# Swaps in an antibody Fv against spider E2F2

The target was the transcription factor E2F2 from an araneoid spider, or possibly one domain of it. The site combined a helical surface with nearby strands and loops, including the C-terminal tail.

Target: MEIVSGKGVDKPRYDTSLGQLTKKFLKLLSDATDGIINLNAACTRLAVPKRRLYDITNVLEGIGLIQKKSRNNIQYMGRSIFML

Starting Fv: VH: EVKLHQSGAELVNPGASVKISCKAPGYSITNSIIEWVKQRPGHGLEWIGEILPLFDFTNYNEKFKDKATFTADTSSNTAYMQLSSLTSDDSAVYYCAKDSKGYWGQGTTVTVSS VL: DIELTQSPSSMYASLGERVTITCKASQDIRKFLNWFQQKPGKSPKTLIYHATNLADGVPSRFSGSGSGQDYSLIISSLEFEDMGIYYCLQSLGSPPTFGGGTKLELK

Folding the sequences together gives this model.
Amino acid sequence: MEIVSGKGVDKPRYDTSLGQLTKKFLKLLSDATDGIINLNAACTRLAVPKRRLYDITNVLEGIGLIQKKSRNNIQYMGRSIFML
Amino acid sequence: EVKLHQSGAELVNPGASVKISCKAPGYSITNSIIEWVKQRPGHGLEWIGEILPLFDFTNYNEKFKDKATFTADTSSNTAYMQLSSLTSDDSAVYYCAKDSKGYWGQGTTVTVSS
Amino acid sequence: DIELTQSPSSMYASLGERVTITCKASQDIRKFLNWFQQKPGKSPKTLIYHATNLADGVPSRFSGSGSGQDYSLIISSLEFEDMGIYYCLQSLGSPPTFGGGTKLELK
């Protein structure tokens, strides 16, 4: 749980807001027809800087849910229960 | 090796709900995708959806989005699937499966009477 | 949805026979294809993952091949314990989908 900043929520999100961005990103991945998403397109669709998505993709890659196919393309691995 | 243990068989009335548990002793489910699968004679296997407890992320097959609800309790290392508004079409064996090792639970038979 | 068509739907085969079961996808699935065996009264068991990789503990008489839309499971010499139903699963598209199954019975 994260405490909202006192300066009129200049950091209006706590841990749940990063978590919610991660859920939105996972939804984009899970809805992709062939499981591939472009990071630039994701940044545009989610209205966030690419830097925020790198934090998320590093975690997701670390737990095996995605595989980086190129600098800007991500393969969702979550439907393959045998990829690890 | 980790094995998944599911709750026992259910005999239920139409319109009721049932909650199936899937426990992964010995390993945390927090960072794991847990898949849910339905099997009926004559209808083969159907993917119901999945949960990733770490982010409370759920992904449902559109066919089941109004039927199934996934939850997880990481402190008890247990995933749950609730089936609502049960009809005879929901009579089936339901499986949970854990992501990277391909372990399947033993199955939970749900029988909807009438 | 990506459709998987298994062939045959059922078959009889003799001990020692080479058995081939096929799975055809409605589009390229880039080897995101698994094979499962389900013996009577049991839950499914993974045989092959990512089209060609033998899962741990699975006898070497099982193998997988294929790419693109066309995949095969091969049992080089059928054993009594291989009776059951075999399913393919594609995990590239959303939702993941299973083939209709192939029931394998011994003569």

Structures and outcomes were all computed, so effects on binding are a model's presumably sensible estimates rather than measurements. Binder residues are marked HC (heavy chain) or LC (light chain), and unmarked residues are the target's. Numbering is sequential along each chain.

At the start, HC CDR-H2 lay against the helix spanning Thr22 to Lys27, while CDR-H3 and the LC loops met the tail from Arg79 to Leu84. This Fv was the first lead.

## Design 1

Swapping HC asparagine 59 to histidine and LC leucine 92 to aspartate left predicted affinity about level. In CDR-H2, HC Asn59 had only grazed Lys27 and Ser30, whereas histidine packed against Arg79 and hydrogen-bonded to it. In CDR-L3, LC Leu92 had rested on Asp34 and made a backbone hydrogen bond to Arg79, but aspartate held no lasting contact. The pose shifted, and gains may have offset losses. Neither swap was kept.

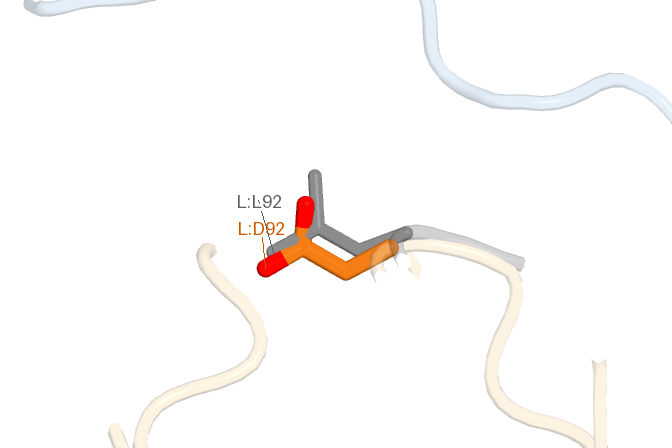
LC leucine 92 to aspartate, with the old binder overlaid on the new pose, the old side chain gray, the new one orange and no target residue (blue in close-ups) near enough to draw. Throughout, dashed lines are the polar contacts of just the one model drawn; the description keeps to bonds found in a majority of the models.

## Design 2

With HC aspartate 56 to serine and HC lysine 98 to arginine, the Fv ranked much as before. Serine brushed Lys23 from CDR-H2 just as aspartate had. In CDR-H3, arginine just reached Ile81, where lysine had lacked a steady partner. Both positions appeared peripheral in this pose, and the starting Fv remained the current lead.

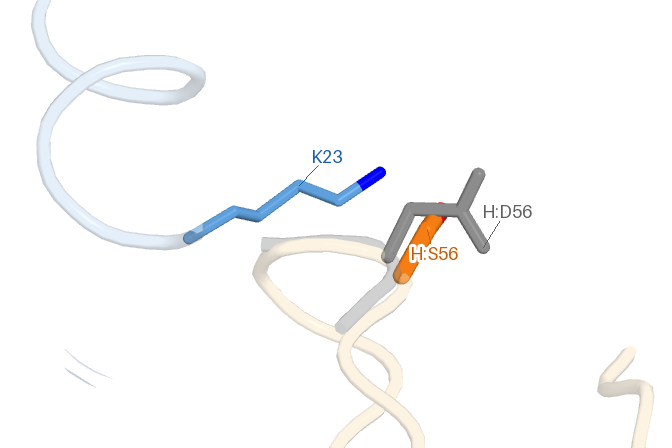
HC aspartate 56 to serine, beside Lys23.

## Design 3

HC glutamate 50 to histidine, paired with LC arginine 30 to tyrosine, was predicted to bind far worse. HC Glu50 in CDR-H2 had hydrogen-bonded to Tyr76. LC Arg30 in CDR-L1 had bonded to Gln75 and the Asp34 backbone, despite lying near the like-charged Lys69. The variant could not be placed reliably, so lost polar anchors were only a possible explanation. The pair was dropped.

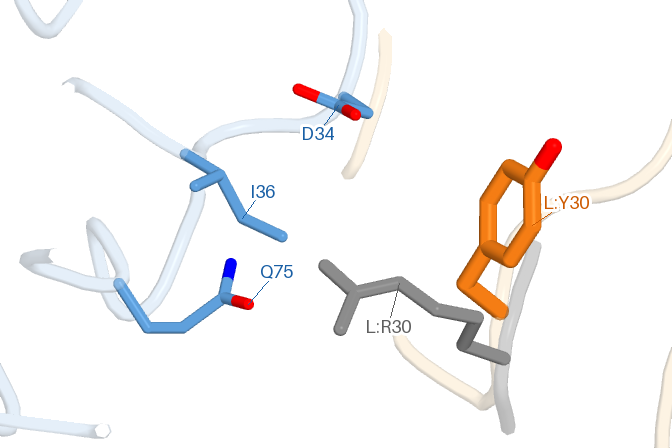
LC arginine 30 to tyrosine, with Asp34, Ile36 and Gln75.

## Design 4

Predicted affinity hardly moved after LC phenylalanine 32 to tryptophan and LC serine 94 to leucine. The larger CDR-L1 ring kept its contact with Met83 but gave up Gln75. In CDR-L3, leucine could not reproduce serine's hydrogen bond to the Ser30 backbone and only skimmed Ser30, Asp31 and Arg79. LC Tyr49 picked up Leu84, perhaps compensating. The current lead stood.

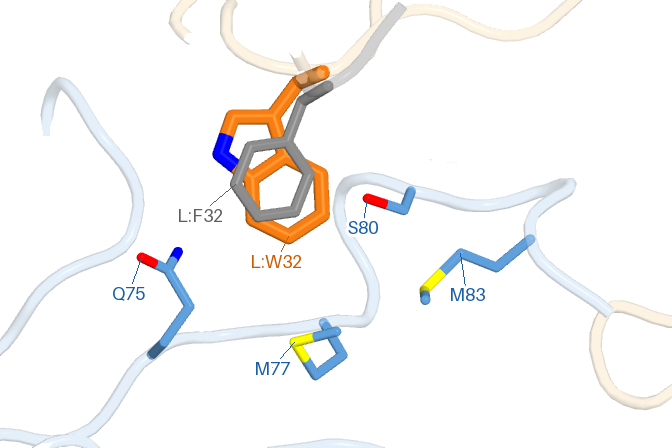
LC phenylalanine 32 to tryptophan, among Gln75, Met77, Ser80 and Met83.

## Design 5

HC glutamate 50 to lysine together with LC arginine 30 to glutamate ranked far worse. Again no trustworthy pose emerged. Both charges were reversed, and HC Lys50 might have been repelled by nearby Arg79. With design 3, this suggested that at least one original side chain, with its bonding to Tyr76 or to Gln75 and Asp34, was important. Both originals stayed.

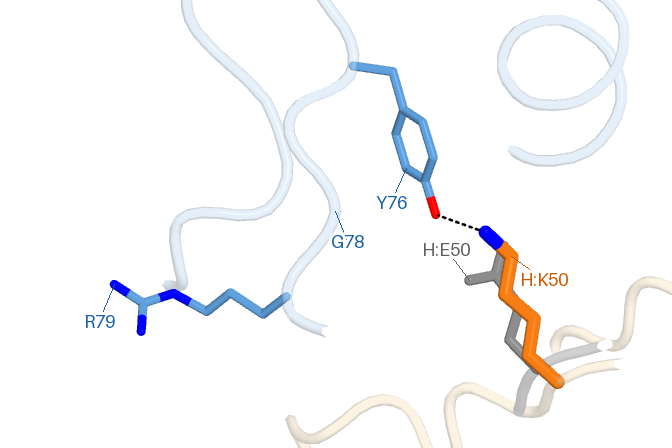
HC glutamate 50 to lysine, near Tyr76, Gly78 and Arg79.

## Design 6

Changing HC serine 100 to glycine and LC serine 94 to asparagine increased predicted affinity. HC Ser100 in CDR-H3 had made a main-chain hydrogen bond with Ile81 and packed on Leu84, while glycine only lightly touched Ile81 and Met83. LC Asn94 preserved the bond to the Ser30 backbone and added packing against Arg79, and LC Tyr49 met Leu84. A longer polar side chain and a more flexible loop could each have helped. Both swaps entered the current lead.

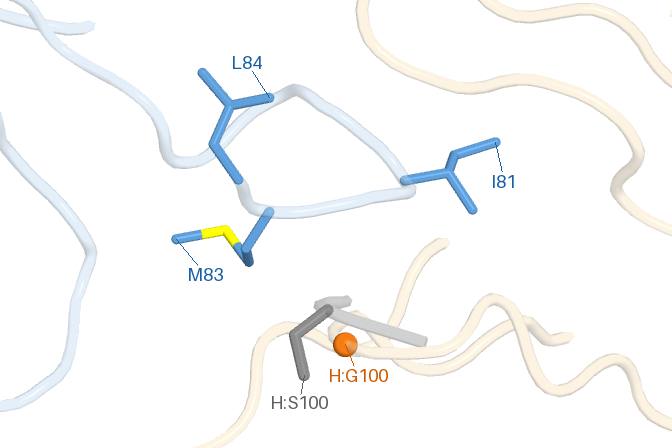
HC serine 100 to glycine, with Ile81, Met83 and Leu84.

## Design 7

LC proline 96 to glutamine was expected to be a weaker binder than the current lead. Both residues packed against Arg79 from CDR-L3, but with glutamine, LC Gly93 lost its backbone hydrogen bond to that arginine. The longer side chain may have disturbed the loop's fit around it. Proline was retained.

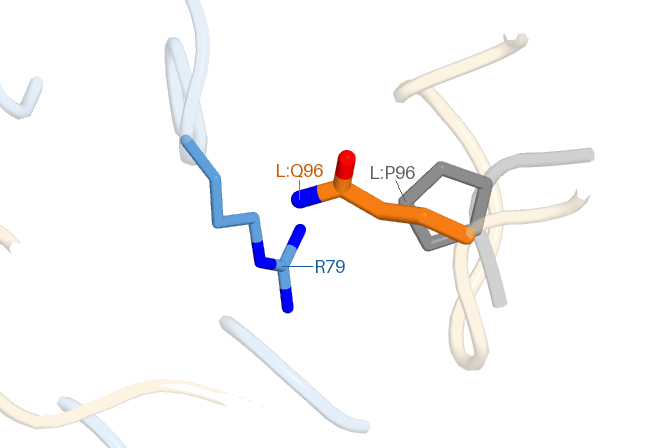
LC proline 96 to glutamine, next to Arg79.

## Design 8

Predicted affinity decreased sharply with HC phenylalanine 57 to leucine and LC proline 96 to alanine. HC Phe57 in CDR-H2 had lain on Leu26 and Lys27, and LC Pro96 on Arg79. Both replacements were smaller, but without a dependable pose there were no new contacts to show which mattered. The current lead was unchanged.

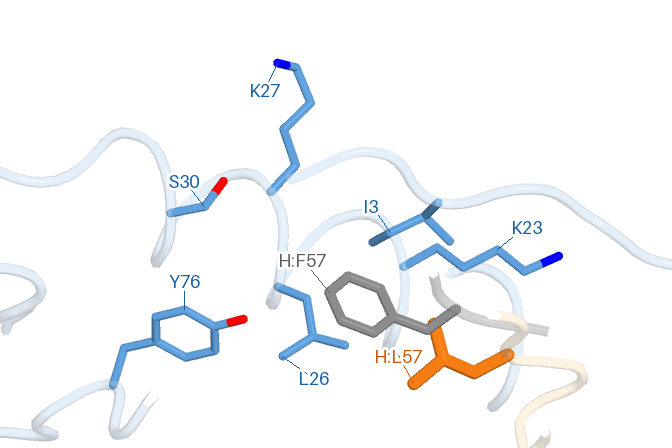
HC phenylalanine 57 to leucine, with nearby residues including Lys23, Leu26, Lys27 and Tyr76.

## Design 9

The design combining HC glutamate 35 to aspartate and LC leucine 92 to alanine ranked worse. The shorter CDR-H1 acid still touched Ile81. Alanine lost leucine's packing on Asp34 and the backbone bond to Arg79, merely grazing both. The hydrogen bonds from HC Glu50 to Tyr76 and LC Arg30 to Gln75 also vanished, apparently outweighing gains such as LC Asn94 bonding to Asp31. Neither swap was adopted.

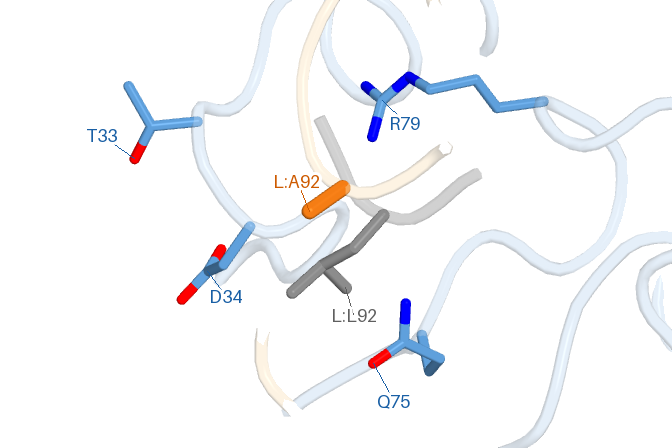
LC leucine 92 to alanine, with Thr33, Asp34, Gln75 and Arg79.

## Design 10

HC glutamate 35 to serine plus HC phenylalanine 55 to tyrosine was predicted to bind better. Serine maintained the contact with Ile81 while removing a charge beside that hydrophobic residue. In CDR-H2, tyrosine kept the ring's packing on Thr22 and extended it to Gly19, where the lack of a side chain leaves the helix exposed. Either effect could have contributed, and both swaps were carried into the current lead.

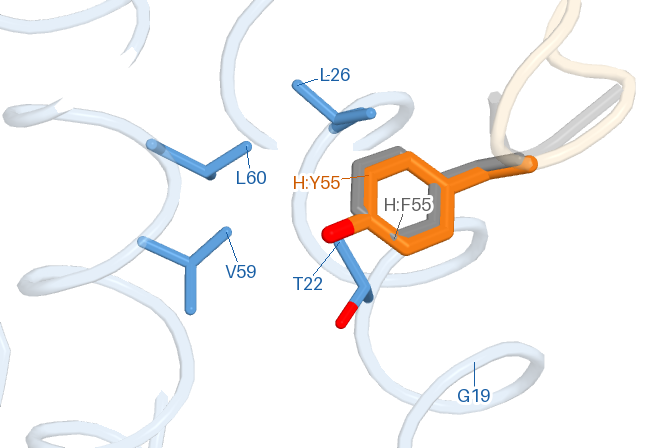
HC phenylalanine 55 to tyrosine, with Gly19, Thr22, Leu26, Val59 and Leu60.

## Design 11

A much weaker binder was expected from HC phenylalanine 57 to leucine with LC leucine 92 to glutamine. The pose moved, taking HC residue 57 from Lys23, Leu26 and Lys27 to Gly19, Thr22 and Lys23. LC Gln92 lost the hold on Asp34 and Arg79, and HC Glu50 let go of Tyr76. As design 8 shared the HC swap, suspicion fell on losing the aromatic ring, though that swap was not tested alone. The pair was discarded.

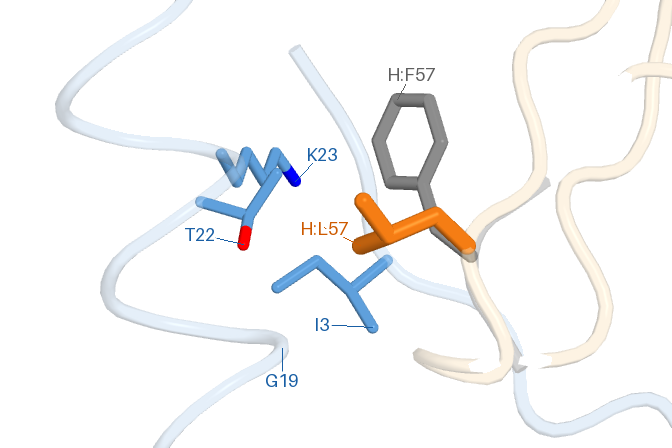
HC phenylalanine 57 to leucine, with the old binder overlaid on the new pose beside Ile3, Gly19, Thr22 and Lys23.

## Design 12

HC isoleucine 33 to glutamine and HC phenylalanine 57 to methionine together ranked far below the current lead. In CDR-H1, glutamine kept the packing on Leu65 and Gly78 and added a hydrogen bond to the Gly78 backbone. Methionine reached Lys23 and Leu26 but not Lys27. HC Glu50 lost its bond to Tyr76, and HC Asp56 its backbone bond to Lys23. A flexible chain may have braced CDR-H2 less well than a ring, or glutamine may have suited Leu65 poorly. Neither was kept.

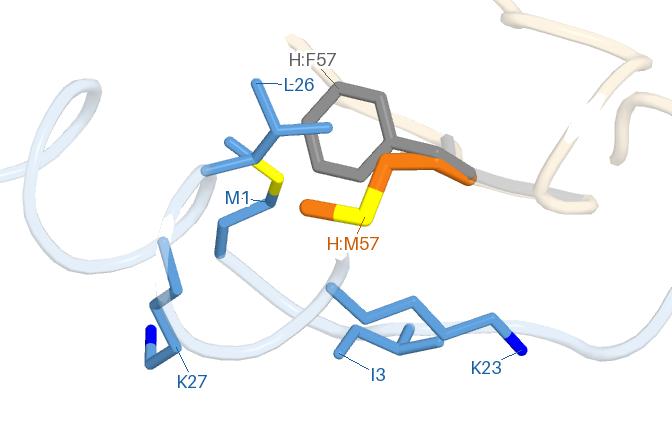
HC phenylalanine 57 to methionine, with the old binder overlaid on the new pose near residues including Lys23, Leu26 and Lys27.

## Design 13

On its own, LC phenylalanine 32 to tyrosine decreased predicted affinity. Phenylalanine had packed on Gln75 and Met77, whereas tyrosine made only glancing contact with Gln75. HC Tyr55 gained Lys23, but HC Asp56 lost its backbone bond there. Since tryptophan had been tolerated in design 4, the hydroxyl seemed a likelier problem than size. Phenylalanine stayed.

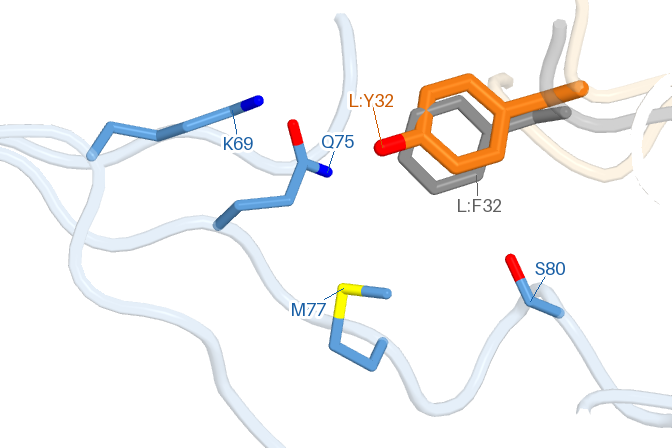
LC phenylalanine 32 to tyrosine, with Lys69, Gln75, Met77 and Ser80.

## Design 14

LC proline 96 to alanine, this time alone, was predicted to bind far better. Alanine still packed on Arg79, which now also met HC Trp47 and formed a backbone hydrogen bond with HC Glu50. HC Ile33 gained Met83, while HC Ser35 left Ile81 and LC Phe36 left Phe82. The small side chain probably let the tail settle differently between the chains, consistent with longer glutamine faring worse. This also pointed to HC Leu57 in design 8, although the background differed. The variant became the current lead.

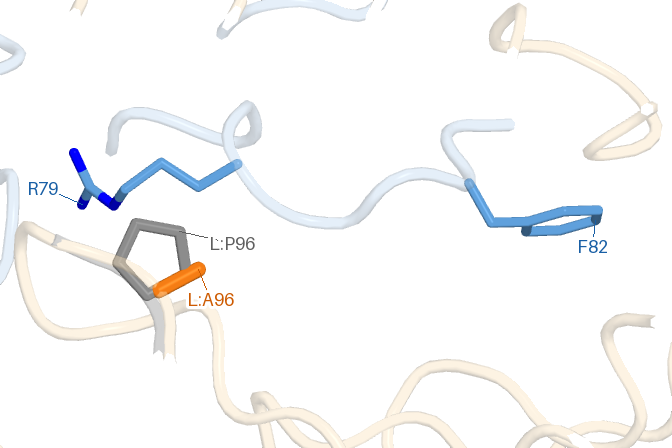
LC proline 96 to alanine, with Arg79 and Phe82.

## Design 15

HC phenylalanine 57 to tryptophan ranked about level with the current lead. Phenylalanine had packed on Leu26, and the broader ring added Lys23, Ser30 and Tyr76. However, HC Asp56 lost its salt bridge with Lys23, possibly cancelling the benefit. The position accepted another aromatic residue, but the swap was not taken forward.

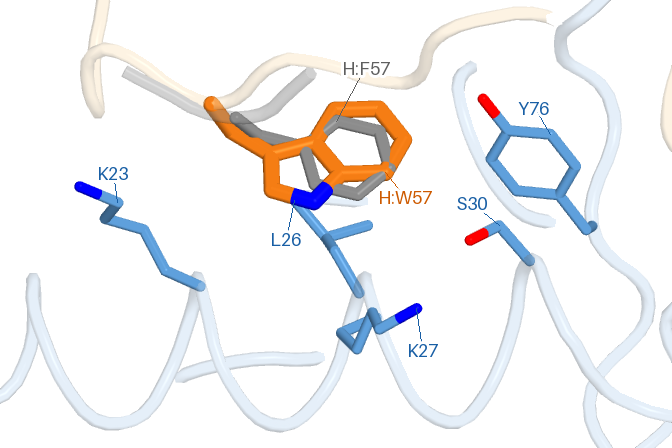
HC phenylalanine 57 to tryptophan, with Lys23, Leu26, Lys27, Ser30 and Tyr76.

## Design 16

After HC asparagine 59 to leucine and HC glycine 100 to leucine, predicted affinity fell steeply. HC Leu59 packed on Ser30, which asparagine had only brushed. HC Leu100 packed on Met83 but lacked the main-chain hydrogen bond that glycine made with it in the current lead. Despite new LC contacts with Phe82, HC Trp47 lost Ile81 and HC Glu50 lost the Arg79 backbone. Bulk in CDR-H3 may have displaced the tail, though the swaps were not separated. Both were dropped.

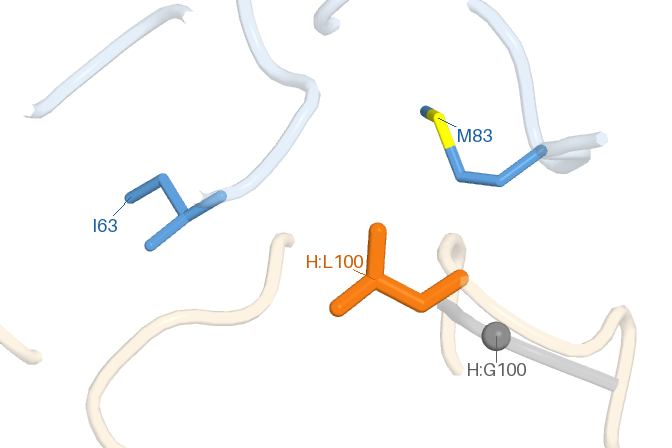
HC glycine 100 to leucine, with Ile63 and Met83.

## The best Fv and what the target favors

Design 14 ranked best overall, far above the start, and had a confidently predicted interface. It carried HC Ser35, Tyr55 and Gly100, with LC Asn94 and Ala96.

Final Fv: VH: EVKLHQSGAELVNPGASVKISCKAPGYSITNSIISWVKQRPGHGLEWIGEILPLYDFTNYNEKFKDKATFTADTSSNTAYMQLSSLTSDDSAVYYCAKDGKGYWGQGTTVTVSS VL: DIELTQSPSSMYASLGERVTITCKASQDIRKFLNWFQQKPGKSPKTLIYHATNLADGVPSRFSGSGSGQDYSLIISSLEFEDMGIYYCLQSLGNPATFGGGTKLELK

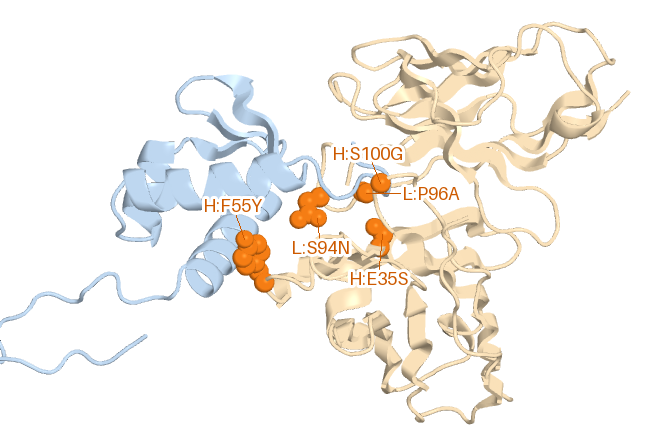
The whole final complex, with the target pale blue, the binder pale orange and side chains that differ from the start as orange spheres.

The predictions favored making room for the tail. Arg79 was surrounded by HC Trp47, HC Glu50 and CDR-L3, where small LC Ala96 gave the clearest single gain. Ile81 and Phe82 rested on framework residues, largely aromatic, and Met83 paired with the HC Gly100 backbone. Uncharged HC Ser35 and polar LC Asn94, like HC Gly100, were supported only as members of pairs.

On the helix, the model favored aromatic rings, with HC Tyr55 over Gly19 and Thr22, and phenylalanine or tryptophan at HC 57 over Leu26. The best design also kept polar links from HC Asp56 to Lys23, HC Glu50 to Tyr76 and LC Arg30 to Gln75, along with hydrophobic HC Ile33 on Leu65 and LC Leu92 beside Asp34.

The predictions argued against glutamine at LC 96 and tyrosine at LC 32. From paired swaps, they also disfavored non-aromatic residues at HC 57, leucines at HC 59 and 100 together, and replacing both HC Glu50 and LC Arg30.